Fitting a nanobody to ribosome-binding factor A

How can one binder cover hydrophobic side chains while also satisfying the charges around them? This site on ribosome-binding factor A from Eubacteriales demands both: its strands expose phenylalanine, isoleucine and valine, while nearby helical and loop segments carry arginines and an aspartate. Every structure and effect described here is computed, not measured.

Target sequence: MPKTLRSGRLNEEIMREVSDIVKNGMKDPRISQMTSVLRAEVTRDLSFAKVYVSVYGDEAARKDTLEALVAARGYIRSELAKRLSLRRVPALIFVMDDSIEYAIHMSKLIDDVIQDDQHEEE

Starting nanobody: QVQLQESGGGLVQPGGSLRLSCAASGSIPPVNIMGWYRQTPGNQRELVATIDDLGITDYADSLKGRFTISRENAENTVYLQMNSLKPEDTAIYYCKYSGFDAYYNEIAYWGQGTQVTVSS

Numbering runs sequentially along each chain and follows no antibody scheme. Each round makes substitutions in the current lead, the best nanobody so far, and only improvements carry forward.

Round 1. Problem: Binder Asp58 forms a salt bridge with target Arg88, Gly99 grazes target Phe48, and Tyr104 rests on target Ile93 and Val95, its backbone hydrogen-bonded to Lys50. Does p.Asp58Trp + p.Gly99Ser + p.Tyr104Trp compromise binding? Solution: Yes, predicted binding suffers. No reliable pose emerges, so contacts cannot apportion the blame.

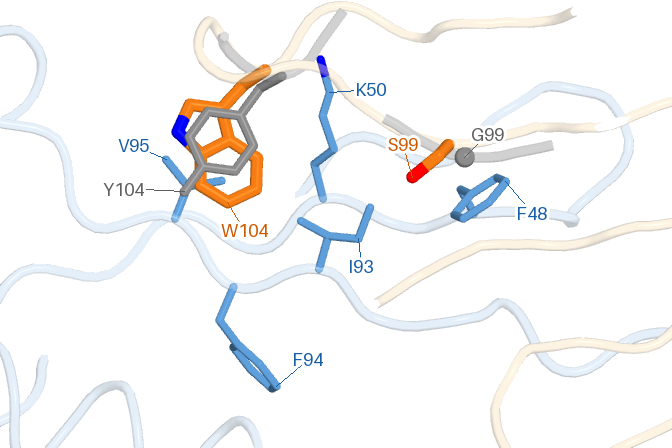
Substitutions p.Tyr104Trp + p.Gly99Ser near target Phe48, Lys50, Ile93 and Val95, with old side chains gray, new ones orange and target residues blue. Dashes in these pictures mark polar contacts in a single prediction; the description keeps to bonds found in a majority of the models.

Round 2. Problem: Binder Asn32 in CDR1 brushes target Phe48, and Ser98 in CDR3 lies against it. Does p.Asn32Val + p.Ser98Leu weaken or strengthen the grip? Solution: It greatly weakens the predicted grip. Both positions lose polar groups, but the uncertain pose leaves the cause open.

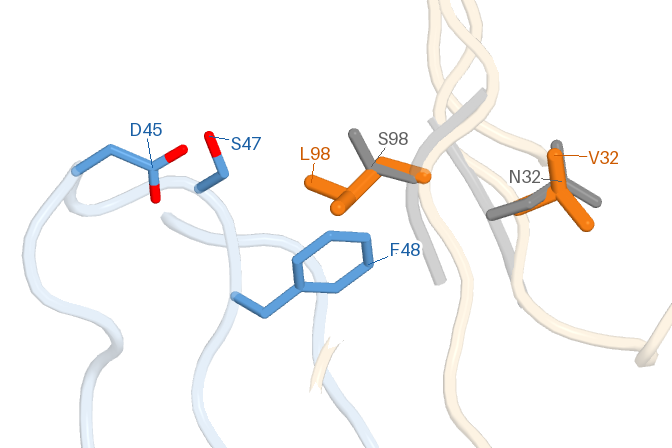
Substitutions p.Asn32Val + p.Ser98Leu, overlaid on the earlier pose, near target Asp45, Ser47 and Phe48.

Round 3. Problem: Binder Gly99 in CDR3 only skims target Phe48. Does p.Gly99Asp help or harm? Solution: It harms predicted binding severely. The binder cannot be placed reliably. Perhaps a carboxylate is unwelcome beside the hydrophobic ring, or the loop needs glycine's flexibility.

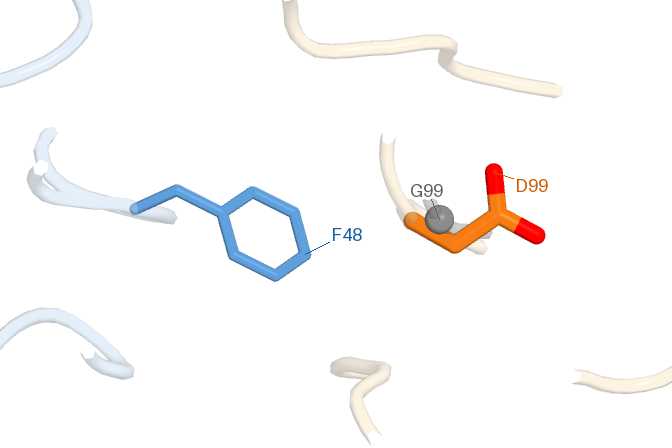
Substitution p.Gly99Asp beside target Phe48.

Round 4. Problem: Binder Val31 touches target Arg73 and Ile93, while CDR2's Leu54 and Ile56 lean on target Arg73 and Arg77, respectively. Is p.Val31Thr + p.Leu54Met + p.Ile56Leu an upgrade or a downgrade? Solution: A predicted downgrade. The substitutions look conservative, and without a dependable pose their joint cost goes unexplained.

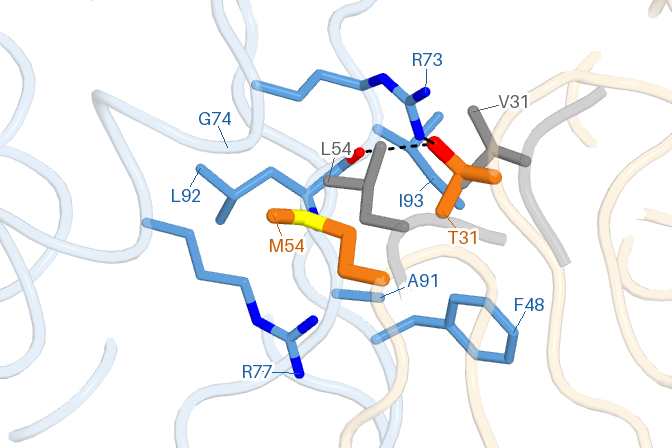
Substitutions p.Val31Thr + p.Leu54Met near target Arg73, Arg77 and Ile93.

Round 5. Problem: Binder Asp58 in CDR2 pairs with Arg88 in a target loop. Does p.Asp58Tyr give the target a stronger partner? Solution: Yes, a stronger predicted partner, which becomes the current lead. Tyr58 lies against target Arg88 and hydrogen-bonds to Arg87. Binder Thr50 gains a hydrogen bond to target Arg88, while binder Glu106 leaves target Thr43. Ring packing and new hydrogen bonds apparently outweigh the lost salt bridge.

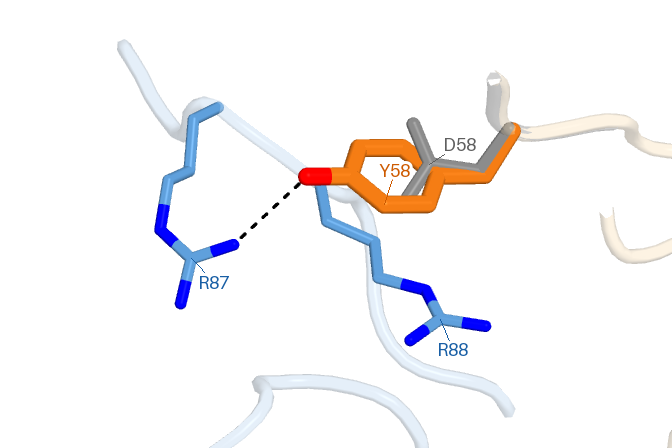
Substitution p.Asp58Tyr near target Arg87 and Arg88, with the old binder overlaid on the new pose.

Round 6. Problem: Binder Ile33 in CDR1 sits against target Ser47 and Phe48, whereas Ala102 in CDR3 has no lasting contact. Does p.Ile33Ala + p.Ala102Ser compromise binding? Solution: Yes, predicted binding falls sharply. Ala33 still reaches target Phe48 but loses Ser47, and binder Ser102 remains unengaged. Reduced packing is the likelier cause, though neither substitution is tested alone.

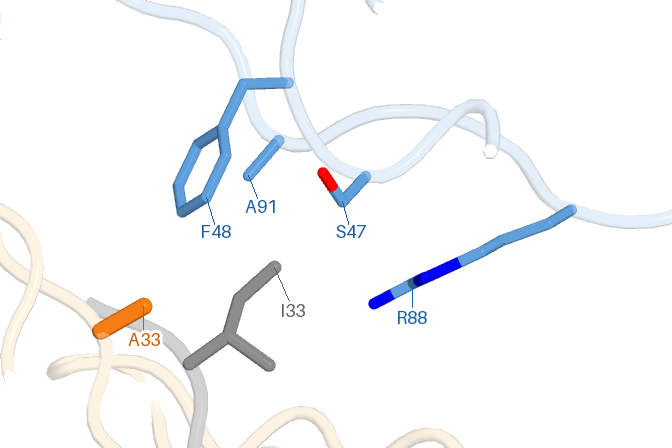
Substitution p.Ile33Ala near target Ser47, Phe48 and Ala91.

Round 7. Problem: Binder Val31 in CDR1 meets target Arg73 and Ile93. Does p.Val31Ile weaken or strengthen the grip? Solution: Neither; the modelled grip is essentially unchanged, so valine stays. Isoleucine touches the same partners, suggesting that its extra carbon fits but adds little.

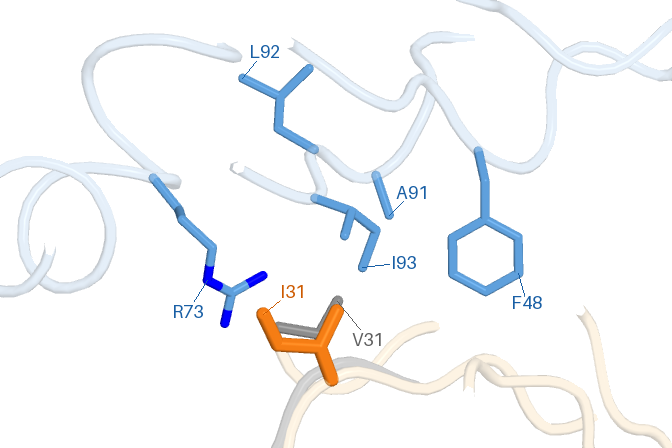
Substitution p.Val31Ile near target Phe48, Arg73 and Ile93.

Round 8. Problem: Binder Asp52 in CDR2 forms a salt bridge with target Arg77, and binder Ser98 adjoins target Phe48. Does p.Asp52Tyr + p.Ser98Val help or harm? Solution: It does great harm to predicted binding. No trustworthy pose results. Removing the charge pair is plausibly costly, but the branched valine may also contribute.

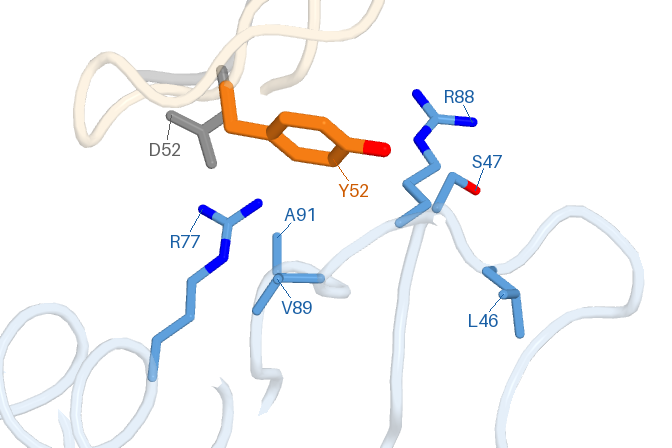
Substitution p.Asp52Tyr, overlaid on the earlier pose, near target Ser47, Arg77 and Arg88.

Round 9. Problem: Binder Tyr104 in CDR3 covers target Ile93 and Val95, with a backbone hydrogen bond to Lys50. Is p.Tyr104Trp alone an upgrade or a downgrade? Solution: A downgrade in the prediction. Tryptophan keeps these contacts, but the pose shifts, suggesting that the larger ring fits these strands only by displacing the binder.

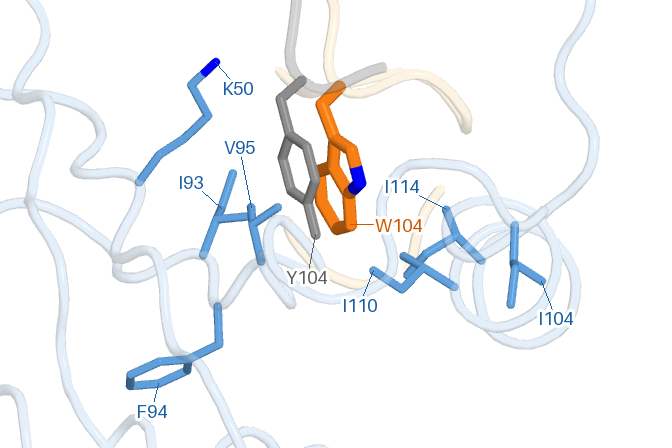
Substitution p.Tyr104Trp near target Lys50, Ile93 and Val95.

Round 10. Problem: Binder Ser98 rests against target Phe48. Does p.Ser98Asn give the target a stronger partner? Solution: No, a weaker one is predicted. Asparagine still touches Phe48 but gains no hydrogen bond to the target, so its amide may shed water without compensation.

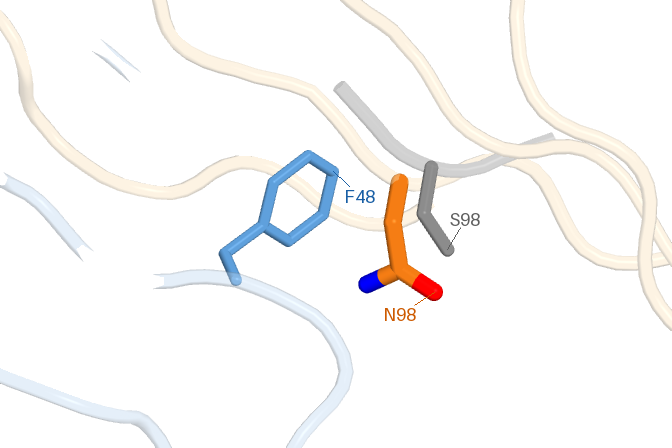
Substitution p.Ser98Asn beside target Phe48.

Round 11. Problem: Binder Leu54 contacts target Arg73, Ser98 contacts target Phe48, and Tyr104 contacts target Lys50, Ile93 and Val95. Does p.Leu54Asp + p.Ser98Thr + p.Tyr104Met compromise binding? Solution: Yes, the computed loss is large. Asp54 forms salt bridges with target Arg73 and Arg77 but gives up leucine's packing. Thr98 and Met104 preserve their predecessors' packing, the backbone bond to target Lys50 disappears, and binder Ile33 picks up target Ala91. The culprit is unclear, but new salt bridges evidently guarantee nothing.

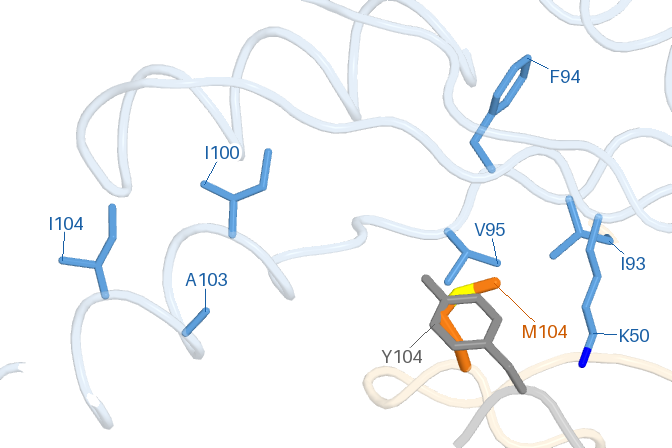
Substitution p.Tyr104Met near target Lys50, Ile93 and Val95.

Round 12. Problem: Binder Leu54 leans on Arg73 in the target's helix. Does p.Leu54Ala weaken or strengthen the grip? Solution: It weakens the modelled grip drastically. Alanine makes no stable contact, although binder Ile33 gains target Ala91. Position 54 probably needs enough length to lie along the arginine.

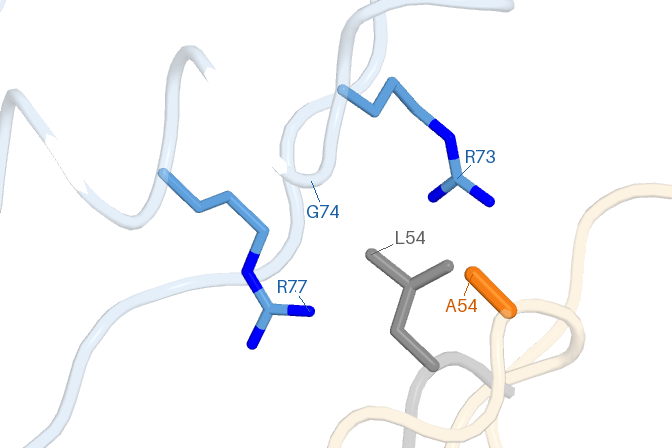
Substitution p.Leu54Ala near target Arg73, Gly74 and Arg77.

Round 13. Problem: Binder Asn32 grazes target Phe48, Leu54 touches target Arg73, and Tyr58 engages target Arg87 and Arg88. Does p.Asn32Phe + p.Leu54Glu + p.Tyr58Phe help or harm? Solution: It helps predicted binding, and all three enter the current lead. Glu54 lies along target Arg73, hydrogen-bonds to the Gly74 backbone and forms a salt bridge with Arg77. Binder Phe58 retains target Arg88 but loses the Arg87 bond, and binder Phe32 scarcely meets target Phe48. Glutamate's combination of reach and charge is a plausible explanation, though its effect is not isolated.

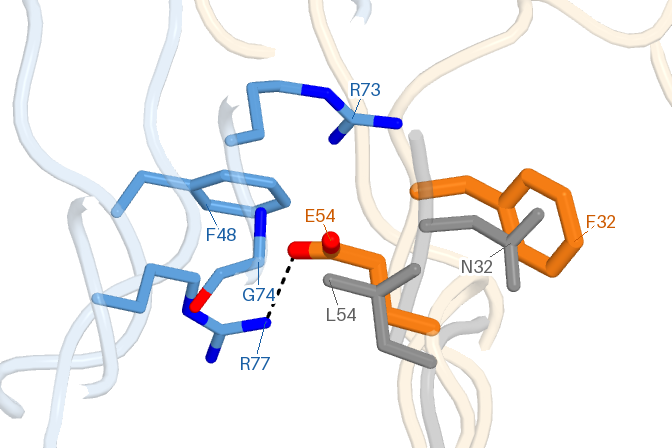
Substitutions p.Leu54Glu + p.Asn32Phe near target Phe48, Arg73, Gly74 and Arg77.

Round 14. Problem: Binder Pro29 in CDR1 has no persistent target contact. Is p.Pro29Ser an upgrade or a downgrade? Solution: A predicted upgrade, adopted into the current lead. Serine is no more engaged, but binder Glu106 now reaches target Phe48. Local contacts do not explain the gain; removing proline may let the loop settle differently.

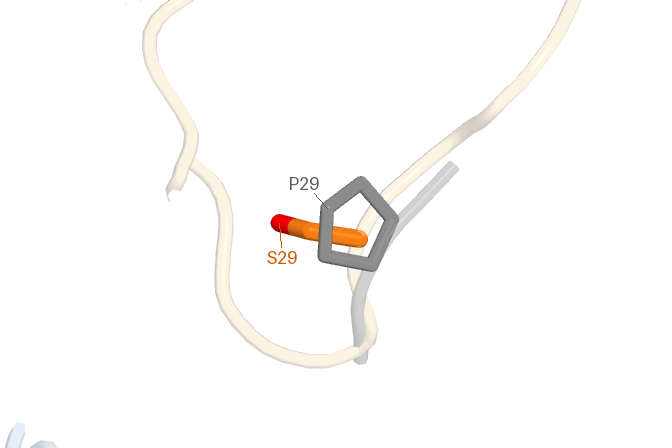
Substitution p.Pro29Ser, with no target residue near enough to draw.

Round 15. Problem: Binder Val31 now nestles against target Phe48 and Ile93. Does p.Val31Tyr give the target a stronger partner? Solution: No, a far weaker one is expected. Tyr31 touches target Arg73 and Ile93, and both it and binder Glu106 lose target Phe48. Since isoleucine is tolerated here, the long phenolic side chain probably exceeds the available room.

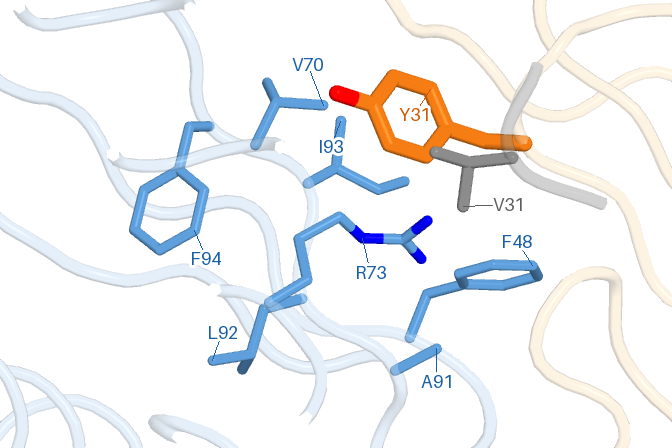
Substitution p.Val31Tyr near target Phe48, Arg73 and Ile93.

Round 16. Problem: Binder Ser98 touches target Phe48, while binder Ala102 lacks a regular partner. Does p.Ser98Arg + p.Ala102Arg compromise binding? Solution: No, it is a predicted improvement, and both join the current lead. Arg98 keeps target Phe48, adding a salt bridge to Asp45 and a hydrogen bond to Ser47. Arginine seemingly reaches polar partners that the shorter replacements miss. Binder Arg102 finds no steady contact, but an indirect contribution remains possible.

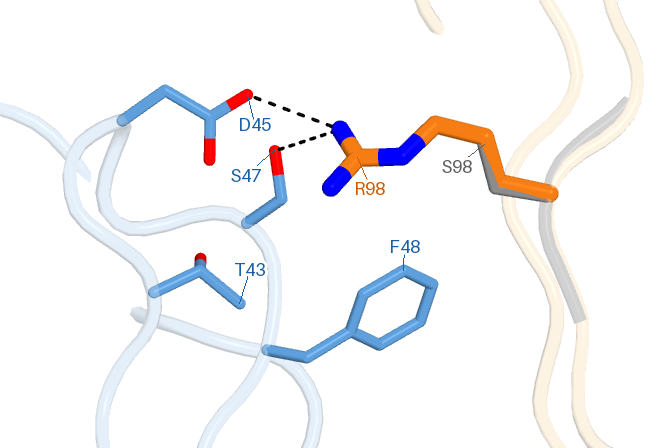
Substitution p.Ser98Arg near target Asp45, Ser47 and Phe48.

Round 17. Problem: Binder Ile33 meets target Ser47 and Phe48, and binder Tyr104 engages target Lys50, Ile93 and Val95. Does p.Ile33Val + p.Tyr104Met weaken or strengthen the grip? Solution: Neither; the predicted grip is about the same, and the pair is not kept. Val33 retains only target Phe48, while Met104 keeps target Ile93 and the backbone bond to Lys50 but loses Val95. These hydrophobic replacements may preserve enough of the central packing.

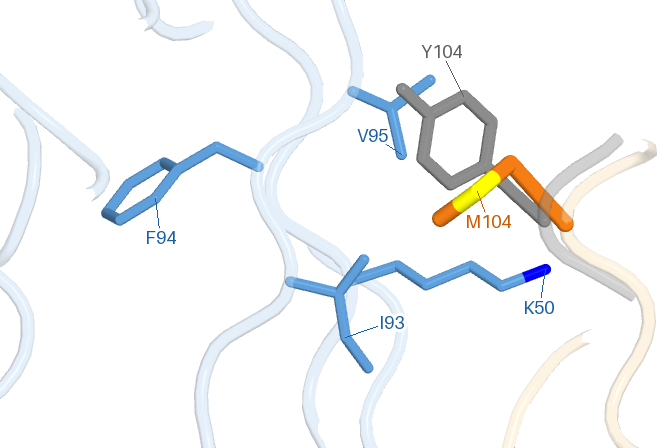
Substitution p.Tyr104Met beside target Lys50, Ile93 and Val95.

The best design overall comes from round 16 and is predicted to bind far better than the start. It carries p.Pro29Ser + p.Asn32Phe + p.Leu54Glu + p.Asp58Phe + p.Ser98Arg + p.Ala102Arg.

Final nanobody: QVQLQESGGGLVQPGGSLRLSCAASGSISPVFIMGWYRQTPGNQRELVATIDDEGITFYADSLKGRFTISRENAENTVYLQMNSLKPEDTAIYYCKYRGFDRYYNEIAYWGQGTQVTVSS

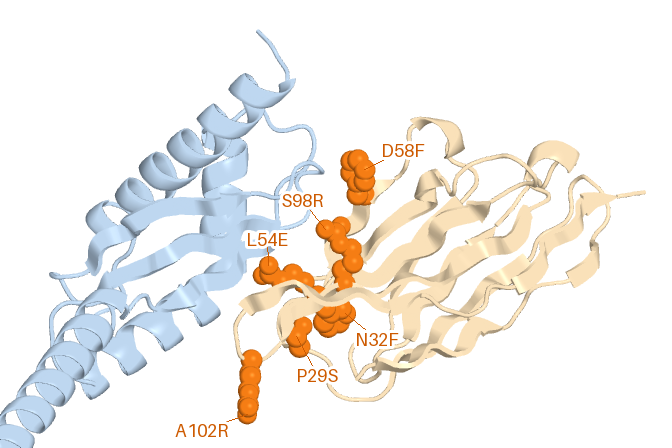
The final complex, with the target pale blue, the binder pale orange and side chains that differ from the start as orange spheres.

What does this target want? Over its strands, the predictions favor hydrophobic cover: binder Val31, Ile33, Phe100 and Tyr104 across target Phe48, Ile93 and Val95, with a backbone hydrogen bond to Lys50. At its helix they favor acids, with binder Asp52, Asp53 and Glu54 pairing with target Arg73 and Arg77, backed by packing from binder Glu54 and Ile56. For its loops they favor tyrosine or phenylalanine at binder position 58, joining Thr50 against target Arg88, and probably arginine at 98 reaching target Asp45 and Ser47. Serine is preferred to proline at binder position 29.

The predictions argue against giving the binder tyrosine at 31, alanine at 54, asparagine at 98, aspartate at 99 or tryptophan at 104. Alanine at 33 and leucine, valine or threonine at 98 are also suspect, though each is seen only alongside other substitutions.